A binder for the putative bacterial pre-16S rRNA nuclease faces two kinds of chemistry at this site. The strands present largely nonpolar side chains, while a neighbouring helix mixes acidic and basic groups with aliphatic ones. An antibody Fv must cover the nonpolar surface while compensating the charges it takes away from water. All structures and binding outcomes described here are computed predictions, not measurements.

Target sequence: MAKVLGIDFGKSRIGVALGENPFFAPFAILEGKNWNEVLRVLKKIIEENEISCIVLGIPKKDIIGANSFKEFLKEQISIPIRGLNEDFTSKEALDYSIKMGYSKKSRKHLDDVAACMLLEKFFENYDCKDKS

Starting Fv: VH: EVQLQQSGPELEKPGASVKISCMASGYTFLGDQMNWVKQSNGKSLEWIGNIHPFFGRTRYNQKFKDKATLTVDKSSSTAYMQLKSLTSEDSAVYYCARRSYDTGSVFALDYWGQGTSVTVSS VL: DIVMTQSPATLSVTPGDRVSLSCRASQSVDDFFHWYQQKSHESPRLLIKYASKSVIPSRFSGSGSGSDFTLSINSVEPEDVGVYYCQNDYSFPWTFGSGTKLEIK

The predicted pose of the binder on its target:
């Protein structure tokens, strides 16, 4: 099965989840303001975990920002990056976290859980072999 | 507060096996990779390998792939390292250490267990 | 494997001295490079990450990139006695230097 990275894009925070369909888990929350630093971290995660595909959430609130980030990553990262027009509220992420029994480093932010939910949603209808 | 609590000292004979535990608390155990480091002669540090607690996926330094086996128990937030076919060269202090994927702390072993001394005698 | 070469092996100093510890990698590691401090009877402690980012604001600073790195201690105090290790975090296997022992004269 392909190893995948889920990204919940945000201007101040970026949520990251990791998995192999159908198993996904919250992985990290990154500071999102410096895209070059985010890129460094993502490249390292991709290499170390042998990631073969990225699923990036495109939130309704910031379609332009998310697509700009997607293009930024595509210039520097060779594995497929798939967009998903979906976002999840803090309440939805909290309910999901409780349902799944996750223990979290920080209860303030659930961006990594949201990224996990994006992965689950994506693999309901797609896989990484699909063309864009 | 992040804490990594390791099991106590081991005294073993050549040819035996030992299993060292590392119990994690104060963070999301399943999210960060657990690493193991050998310290020989009170100084020399060698990375043994790591395990991703959620996926169980392991990576080993080639030097240790036939010596060490890394596992986790998700329900108790505990990582384990088994050392087999012990020789006097395995006498060392063994540490577990967490590696973070935070943009502020990226890729450093930021929390270490207290160490477990293994002594192999004839 | 990337070999990390530290020098000197032992550094004897007087409190208040400014000192520098050297670490050289056998190939470029960019800034995927960390410093650790280990005091007697303790586990290693992360001191500097990414070559120059201090974990706690302190008398310790790191510099360098690529293959040549320096740890500087602005004004040595007795509590700084211990062994300092550099680490390659660029590629597997991760490797450590042999350490520099810091002593007070």
């Amino acid at each position: 099965m392909a190893k995948v990275l889920g990204i919940d894009f945000g201007k101040s925070r970026i949520g990251v989840a990791l998995g192999e369909n159908p198993f996904f888990a919250p992985f990290a929350i990154l500071e999102g303001k410096n895209w070059n630093e985010v890129l460094r971290v993502l490249k390292k995660i991709i290499e170390e975990n042998e990631i073969s595909c990225i699923v990036l959430g495109i939130p309704k609130k910031d379609i332009i920002g998310a697509n700009s980030f997607k293009e930024f990553l595509k210039e520097q990262i060779s594995i497929p990056i798939r967009g998903l027009n979906e976002d999840f509220t803090s309440k939805e992420a909290l309910d999901y976290s409780i349902k799944m029994g996750y223990s979290k480093k920080s209860r303030k932010h659930l961006d990594d859980v949201a990224a996990c939910m994006l992965l689950e949603k994506f693999f309901e209808n797609y896989d990484c072999k699909d063309k864009s | 507060e992040v804490q990594l609590q390791q099991s106590g000292p081991e005294l073993e004979k050549p040819g035996a096996s030992v299993k060292i535990s590392c119990m994690a608390s104060g963070y999301t155990f399943l999210g960060d990779q657990m690493n193991w480091v050998k310290q020989s002669n009170g100084k020399s540090l060698e990375w043994i390998g790591n395990i991703h607690p959620f996926f169980g996926r392991t990576r080993y330094n080639q030097k240790f792939k036939d010596k060490a086996t890394l596992t986790v128990d998700k329900s108790s937030s505990t990582a384990y390292m088994q050392l087999k076919s012990l020789t006097s060269e395995d006498s060392a202090v063994y540490y577990c250490a967490r590696r973070s994927y935070d943009t502020g702390s990226v890729f450093a072993l930021d929390y270490w267990g207290q160490g477990t001394s293994v002594t192999v005698s004839s | 494997d990337i070999v990390m070469t530290q020098s000197p092996a032992t550094l004897s100093v007087t409190p208040g001295d400014r000192v520098s510890l050297s670490c050289r990698a056998s190939q470029s590691v960019d800034d995927f490079f960390h410093w650790y401090q280990q005091k007697s009877h303790e586990s290693p402690r992360l001191l500097i990450k990414y070559a120059s980012k201090s974990v706690i604001p302190s008398r310790f600073s790191g510099s360098g990139s690529g293959s040549d790195f320096t740890l500087s201690i602005n004004s040595v105090e007795p509590e700084d006695v211990g062994v300092y290790y550099c680490q390659n975090d660029y590629s597997f296997p991760w490797t450590f230097g042999s350490g520099t022992k810091l002593e007070i004269k």

Numbering is sequential along each chain. Antibody residues are marked heavy or light, and all others belong to the target. Each variant is compared with the working design, the best obtained up to that point.

## Tyrosine at heavy 52

Tyrosine in place of heavy His52, in CDR-H2, is predicted to be neutral for binding. The histidine only grazes Leu18 and Phe27, whereas the tyrosine rests against both and hydrogen-bonds to the Pro26 backbone. These added contacts bring no evident benefit, and the histidine stays.

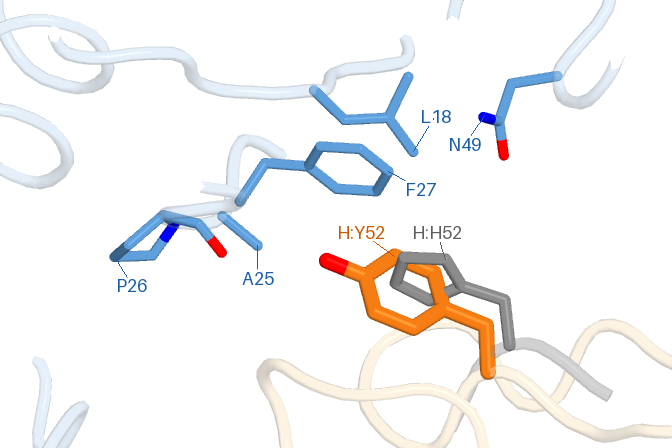
Tyrosine (orange) in place of heavy His52 (gray), with target residues including Leu18, Pro26 and Phe27 in blue. In every panel, a dashed line is a polar contact in that particular model; some don't hold up in repeat predictions, and the text doesn't count them.

## Tyrosine at heavy 31

Tyrosine in place of heavy Gly31, in CDR-H1, is expected to leave the antibody better able to bind. Glycine makes only marginal contact with Pro26 and Phe27; the new ring lies against Ala25, Pro26 and Tyr102, and heavy Phe55 also gains Glu20 and Ala25. The ring probably fills space between strand and loop that glycine leaves empty. The swap enters the working design.

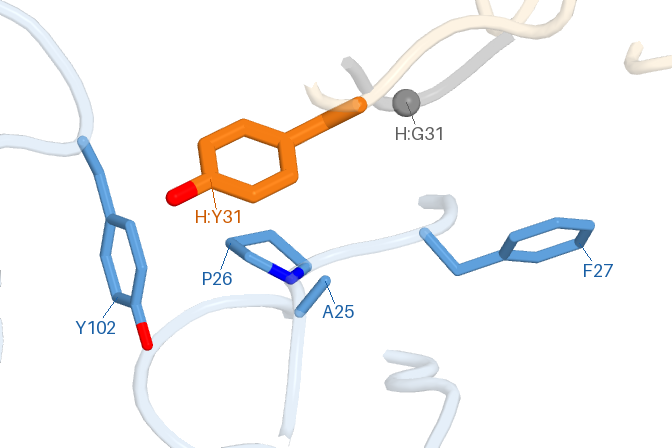
Tyrosine in place of heavy Gly31, with target Ala25, Pro26, Phe27 and Tyr102.

## Methionine at heavy 55

The computed verdict on methionine in place of heavy Phe55, in CDR-H2, is reduced binding. Phenylalanine spans Leu18, Gly19, Glu20, Phe23 and Ala25, but methionine reaches only the first two. Nearby contacts also rearrange, with heavy Tyr31 losing Ala25 and heavy Phe54 trading Phe23 for Tyr102. A flexible nonpolar chain seems to cover this patch less well than a flat ring, and phenylalanine is retained.

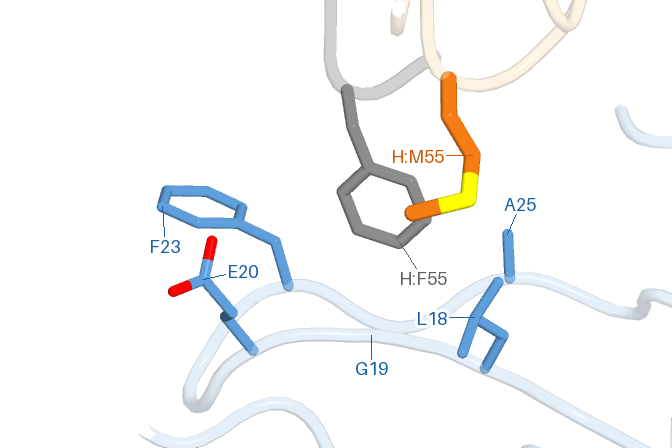
Methionine in place of heavy Phe55, with target Leu18, Gly19, Glu20, Phe23 and Ala25.

## Proline at heavy 106, tryptophan at light 32

With proline in place of heavy Val106 and tryptophan in place of light Phe32, the target is predicted to be bound better than by the working design. In CDR-H3, valine skims Leu30 and Val41, and proline only Val41. In CDR-L1, the larger indole keeps phenylalanine's contacts with Arg40 and Lys44 and adds Val41. Broader coverage of the helix or a stiffer CDR-H3 could each help, but their effects cannot be separated. Both swaps are carried forward.

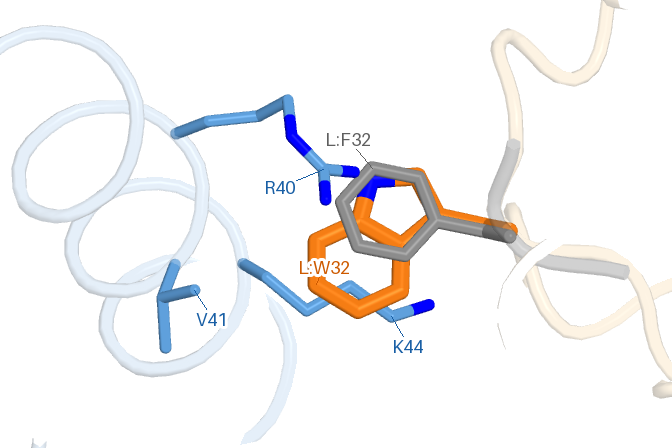
Tryptophan in place of light Phe32, with target Arg40, Val41 and Lys44.

## Phenylalanine at heavy 101 and light 32

The variant with phenylalanine in place of both heavy Tyr101 and light Trp32 should, as modelled, bind about as well as the working design. Without its hydroxyl, the CDR-H3 ring moves from Phe27 to Ala28, Ile29 and Leu30. The smaller light-chain ring keeps Arg40 and Lys44 but gives up Val41. The swaps may each matter little or may offset one another, and neither is adopted.

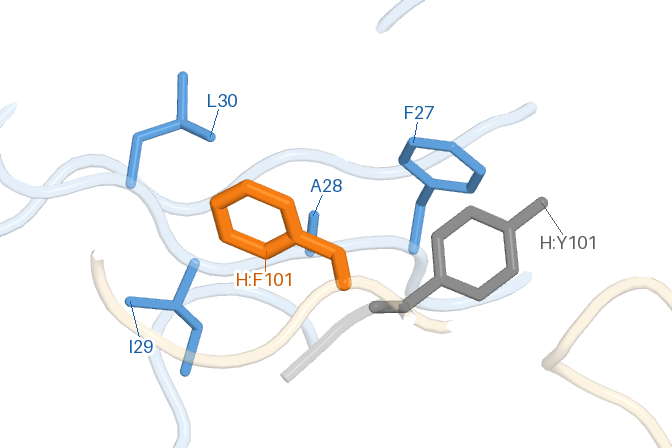
Phenylalanine in place of heavy Tyr101, with target Phe27, Ala28, Ile29 and Leu30.

## Asparagine at heavy 31

Asparagine in place of heavy Tyr31 is predicted to be detrimental to binding. Of the tyrosine's partners, Pro26 remains, while Ala25 and Tyr102 are lost. The short amide apparently cannot bridge strand and loop, and a new hydrogen bond from heavy Gln33 to Asn49 does not make up the difference. Tyrosine stays.

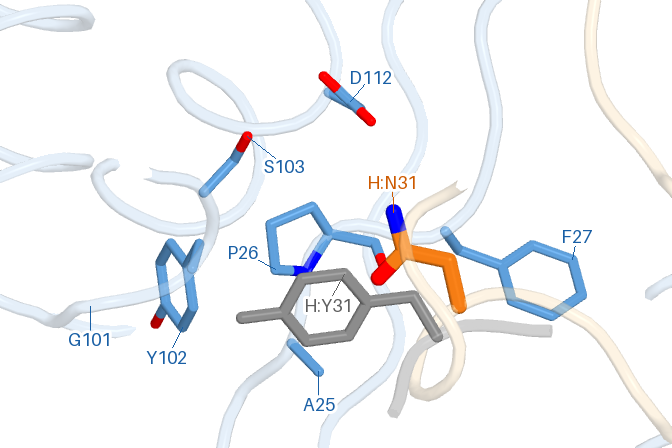
Asparagine in place of heavy Tyr31, with target residues including Ala25, Pro26 and Tyr102.

## Methionine at light 32

Methionine in place of light Trp32 is expected to leave the antibody far less able to bind. It still meets Arg40 and Lys44 but loses Val41. That loss alone is a poor explanation, since phenylalanine also misses Val41 in the neutral double swap. More plausibly, an aromatic face suits the long, positively charged side chains here, perhaps through cation–π attraction. Tryptophan is kept.

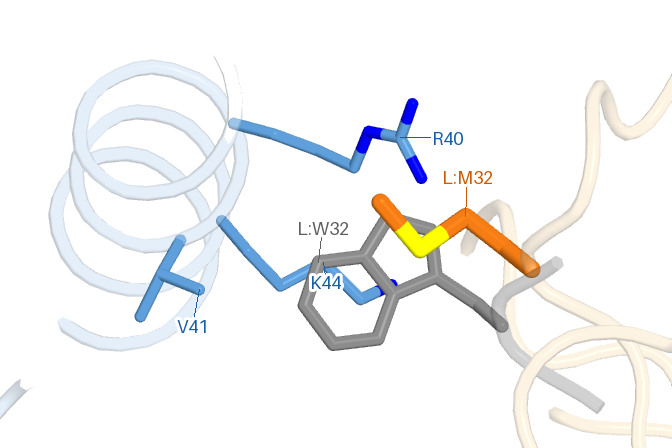
Methionine in place of light Trp32, with target Arg40, Val41 and Lys44.

## Arginine at heavy 31

The modelled verdict on arginine in place of heavy Tyr31 is weaker binding. Arginine lies along Pro26 and Phe27 and forms a salt bridge with Asp112, but it abandons Ala25 and Tyr102 and approaches the like charge of target Arg107. Elsewhere, heavy Thr103 gains a backbone hydrogen bond with Ile29, and light Trp32 loses Val41. Lost packing and repulsion may outweigh the new polar bonds, and the swap is discarded.

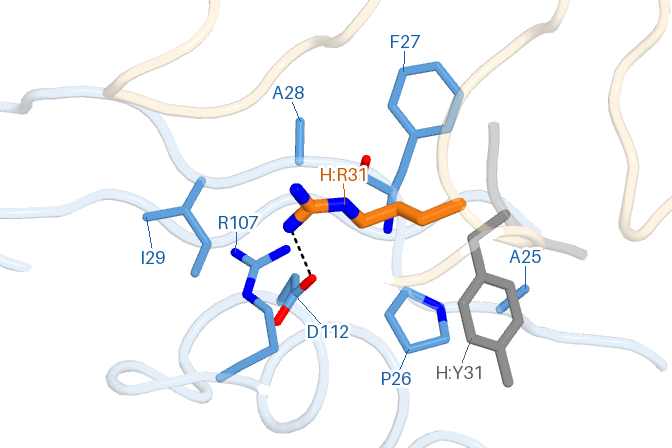
Arginine in place of heavy Tyr31, with target residues including Pro26, Phe27, Arg107 and Asp112.

## Asparagine at heavy 28

With asparagine in place of heavy Thr28, in CDR-H1, the target is predicted to be bound about as well as before. Threonine's hydrogen bond to Ser103 gives way to glancing contacts with Ser103 and Arg107. That bond seems to contribute little, perhaps because water can replace it. The working design is unchanged.

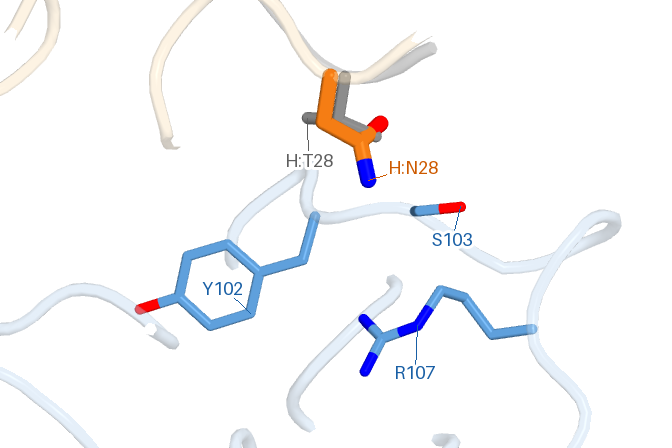
Asparagine in place of heavy Thr28, with target Tyr102, Ser103 and Arg107.

## Valine at heavy 31

The variant with valine in place of heavy Tyr31 is expected to bind less tightly than the working design. Like asparagine, valine holds Pro26 but falls short of Ala25 and Tyr102. Nonpolar character alone therefore appears insufficient without the reach and shape of the ring, and tyrosine remains.

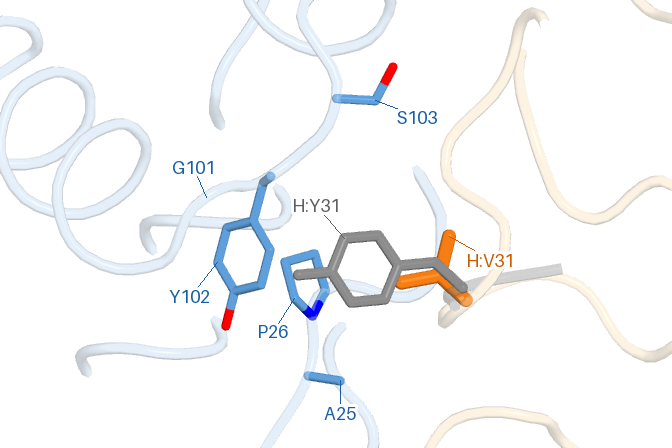
Valine in place of heavy Tyr31, with target residues including Ala25, Pro26 and Tyr102.

## Threonine at light 31

Threonine in place of light Asp31, in CDR-L1, is predicted to benefit binding. A salt bridge with Arg40 becomes a hydrogen bond, and light Trp32 no longer rests on that arginine. These contacts do not explain the gain. One possibility is that a neutral hydroxyl is cheaper to desolvate than a second carboxylate beside light Asp30. The swap joins the working design.

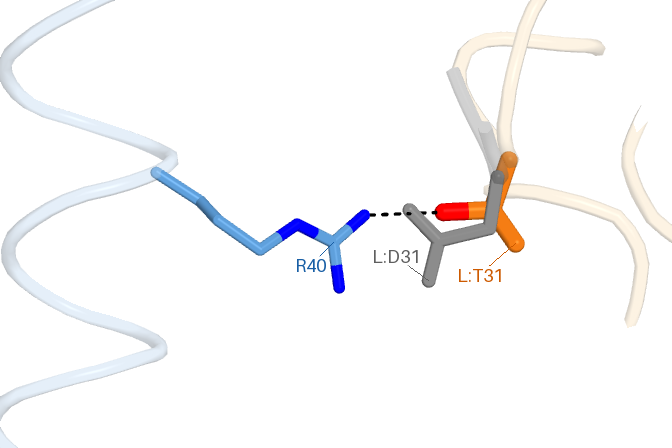
Threonine in place of light Asp31, with target Arg40.

## Leucine at heavy 59

Leucine in place of heavy Arg59, in CDR-H2, is computed to leave the antibody less able to bind. Arginine pairs with Glu50 and hydrogen-bonds to the Glu48 backbone; leucine finds no lasting partner, and heavy Arg57 also loses its packing against Lys3. This acidic end of the helix probably favors a long, cationic hydrogen-bond donor. Arginine is retained.

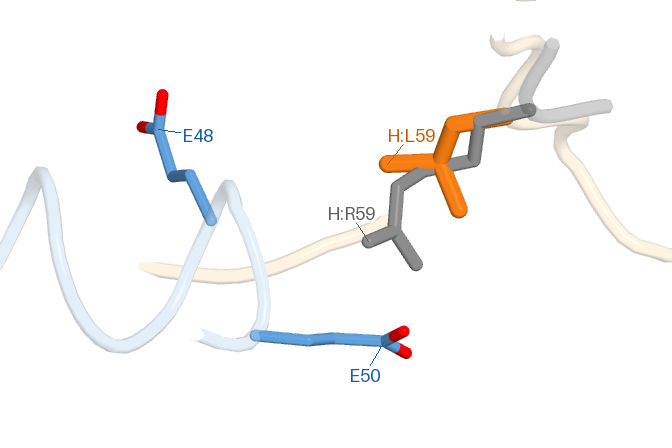
Leucine in place of heavy Arg59, with target Glu48 and Glu50.

## Asparagine at heavy 55

The variant with asparagine in place of heavy Phe55 should, by prediction, bind far less tightly than the working design. None of the ring's contacts with Leu18, Gly19, Glu20, Phe23 and Ala25 persists, and the antibody shifts on the target. Heavy Thr28 settles against Ser103, but heavy Arg57 loses packing with Lys3, and light Tyr50 loses Glu37. Together with the milder methionine result, this suggests that nonpolar coverage here anchors the wider interface. Phenylalanine stays.

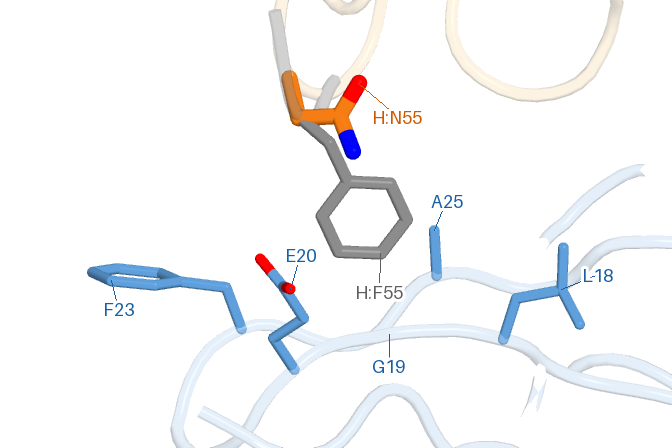
Asparagine in place of heavy Phe55, with target Leu18, Gly19, Glu20, Phe23 and Ala25.

## Asparagine at light 89

With asparagine in place of light Asp89, in CDR-L3, the target is expected to be bound less well. The amide preserves the backbone hydrogen bond to Lys44 and removes a like charge near Glu48, but forfeits the salt bridge with Lys44. Among other rearrangements, heavy Arg99 leaves its salt bridge with Glu48 for contacts with Phe27, and light Tyr50 loses its hydrogen bond to Glu37. The aspartate seems to support a network of alternating charges, and it is kept.

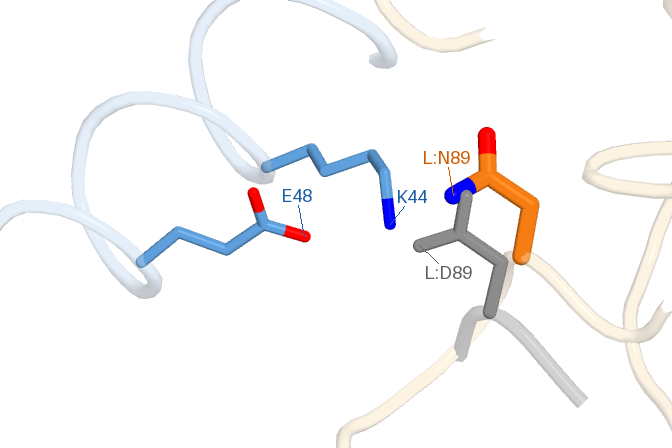
Asparagine in place of light Asp89, with target Lys44 and Glu48.

## The resulting design and the preferences of the site

The best design carries tyrosine in place of heavy Gly31, proline in place of heavy Val106, threonine in place of light Asp31 and tryptophan in place of light Phe32. It is predicted to bind far better than the starting Fv, and its interface is modelled with confidence.

Final Fv: VH: EVQLQQSGPELEKPGASVKISCMASGYTFLYDQMNWVKQSNGKSLEWIGNIHPFFGRTRYNQKFKDKATLTVDKSSSTAYMQLKSLTSEDSAVYYCARRSYDTGSPFALDYWGQGTSVTVSS VL: DIVMTQSPATLSVTPGDRVSLSCRASQSVDTWFHWYQQKSHESPRLLIKYASKSVIPSRFSGSGSGSDFTLSINSVEPEDVGVYYCQNDYSFPWTFGSGTKLEIK

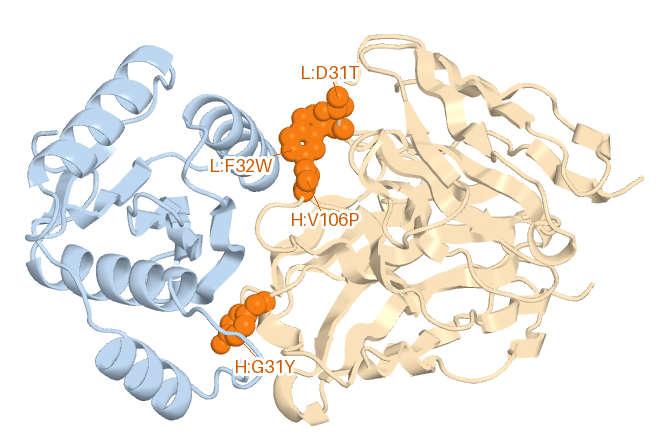
The final complex, with the target pale blue, the antibody pale orange and side chains that differ from the start as orange spheres.

On the strands, the predictions favor broad aromatic side chains: phenylalanine at heavy 55, over Leu18 and Phe23, and tyrosine at heavy 31, reaching from Ala25 and Pro26 to Tyr102. Heavy Phe54, heavy Tyr101 and heavy Phe107 extend the nonpolar contact, although their individual contributions are not isolated.

Along the helix, they favor an aromatic ring at light 32 against Lys44, with tryptophan adopted alongside proline at heavy 106, and threonine over aspartate at light 31 beside Arg40. Charge is preferred at heavy 59, where arginine meets Glu50, and at light 89, where aspartate meets Lys44.

The swaps to avoid are those that replace the rings at heavy 31, heavy 55 or light 32 with non-aromatic side chains, or that neutralize heavy 59 or light 89. An extra hydrogen bond or salt bridge does not by itself ensure better predicted binding, particularly when it costs aromatic packing.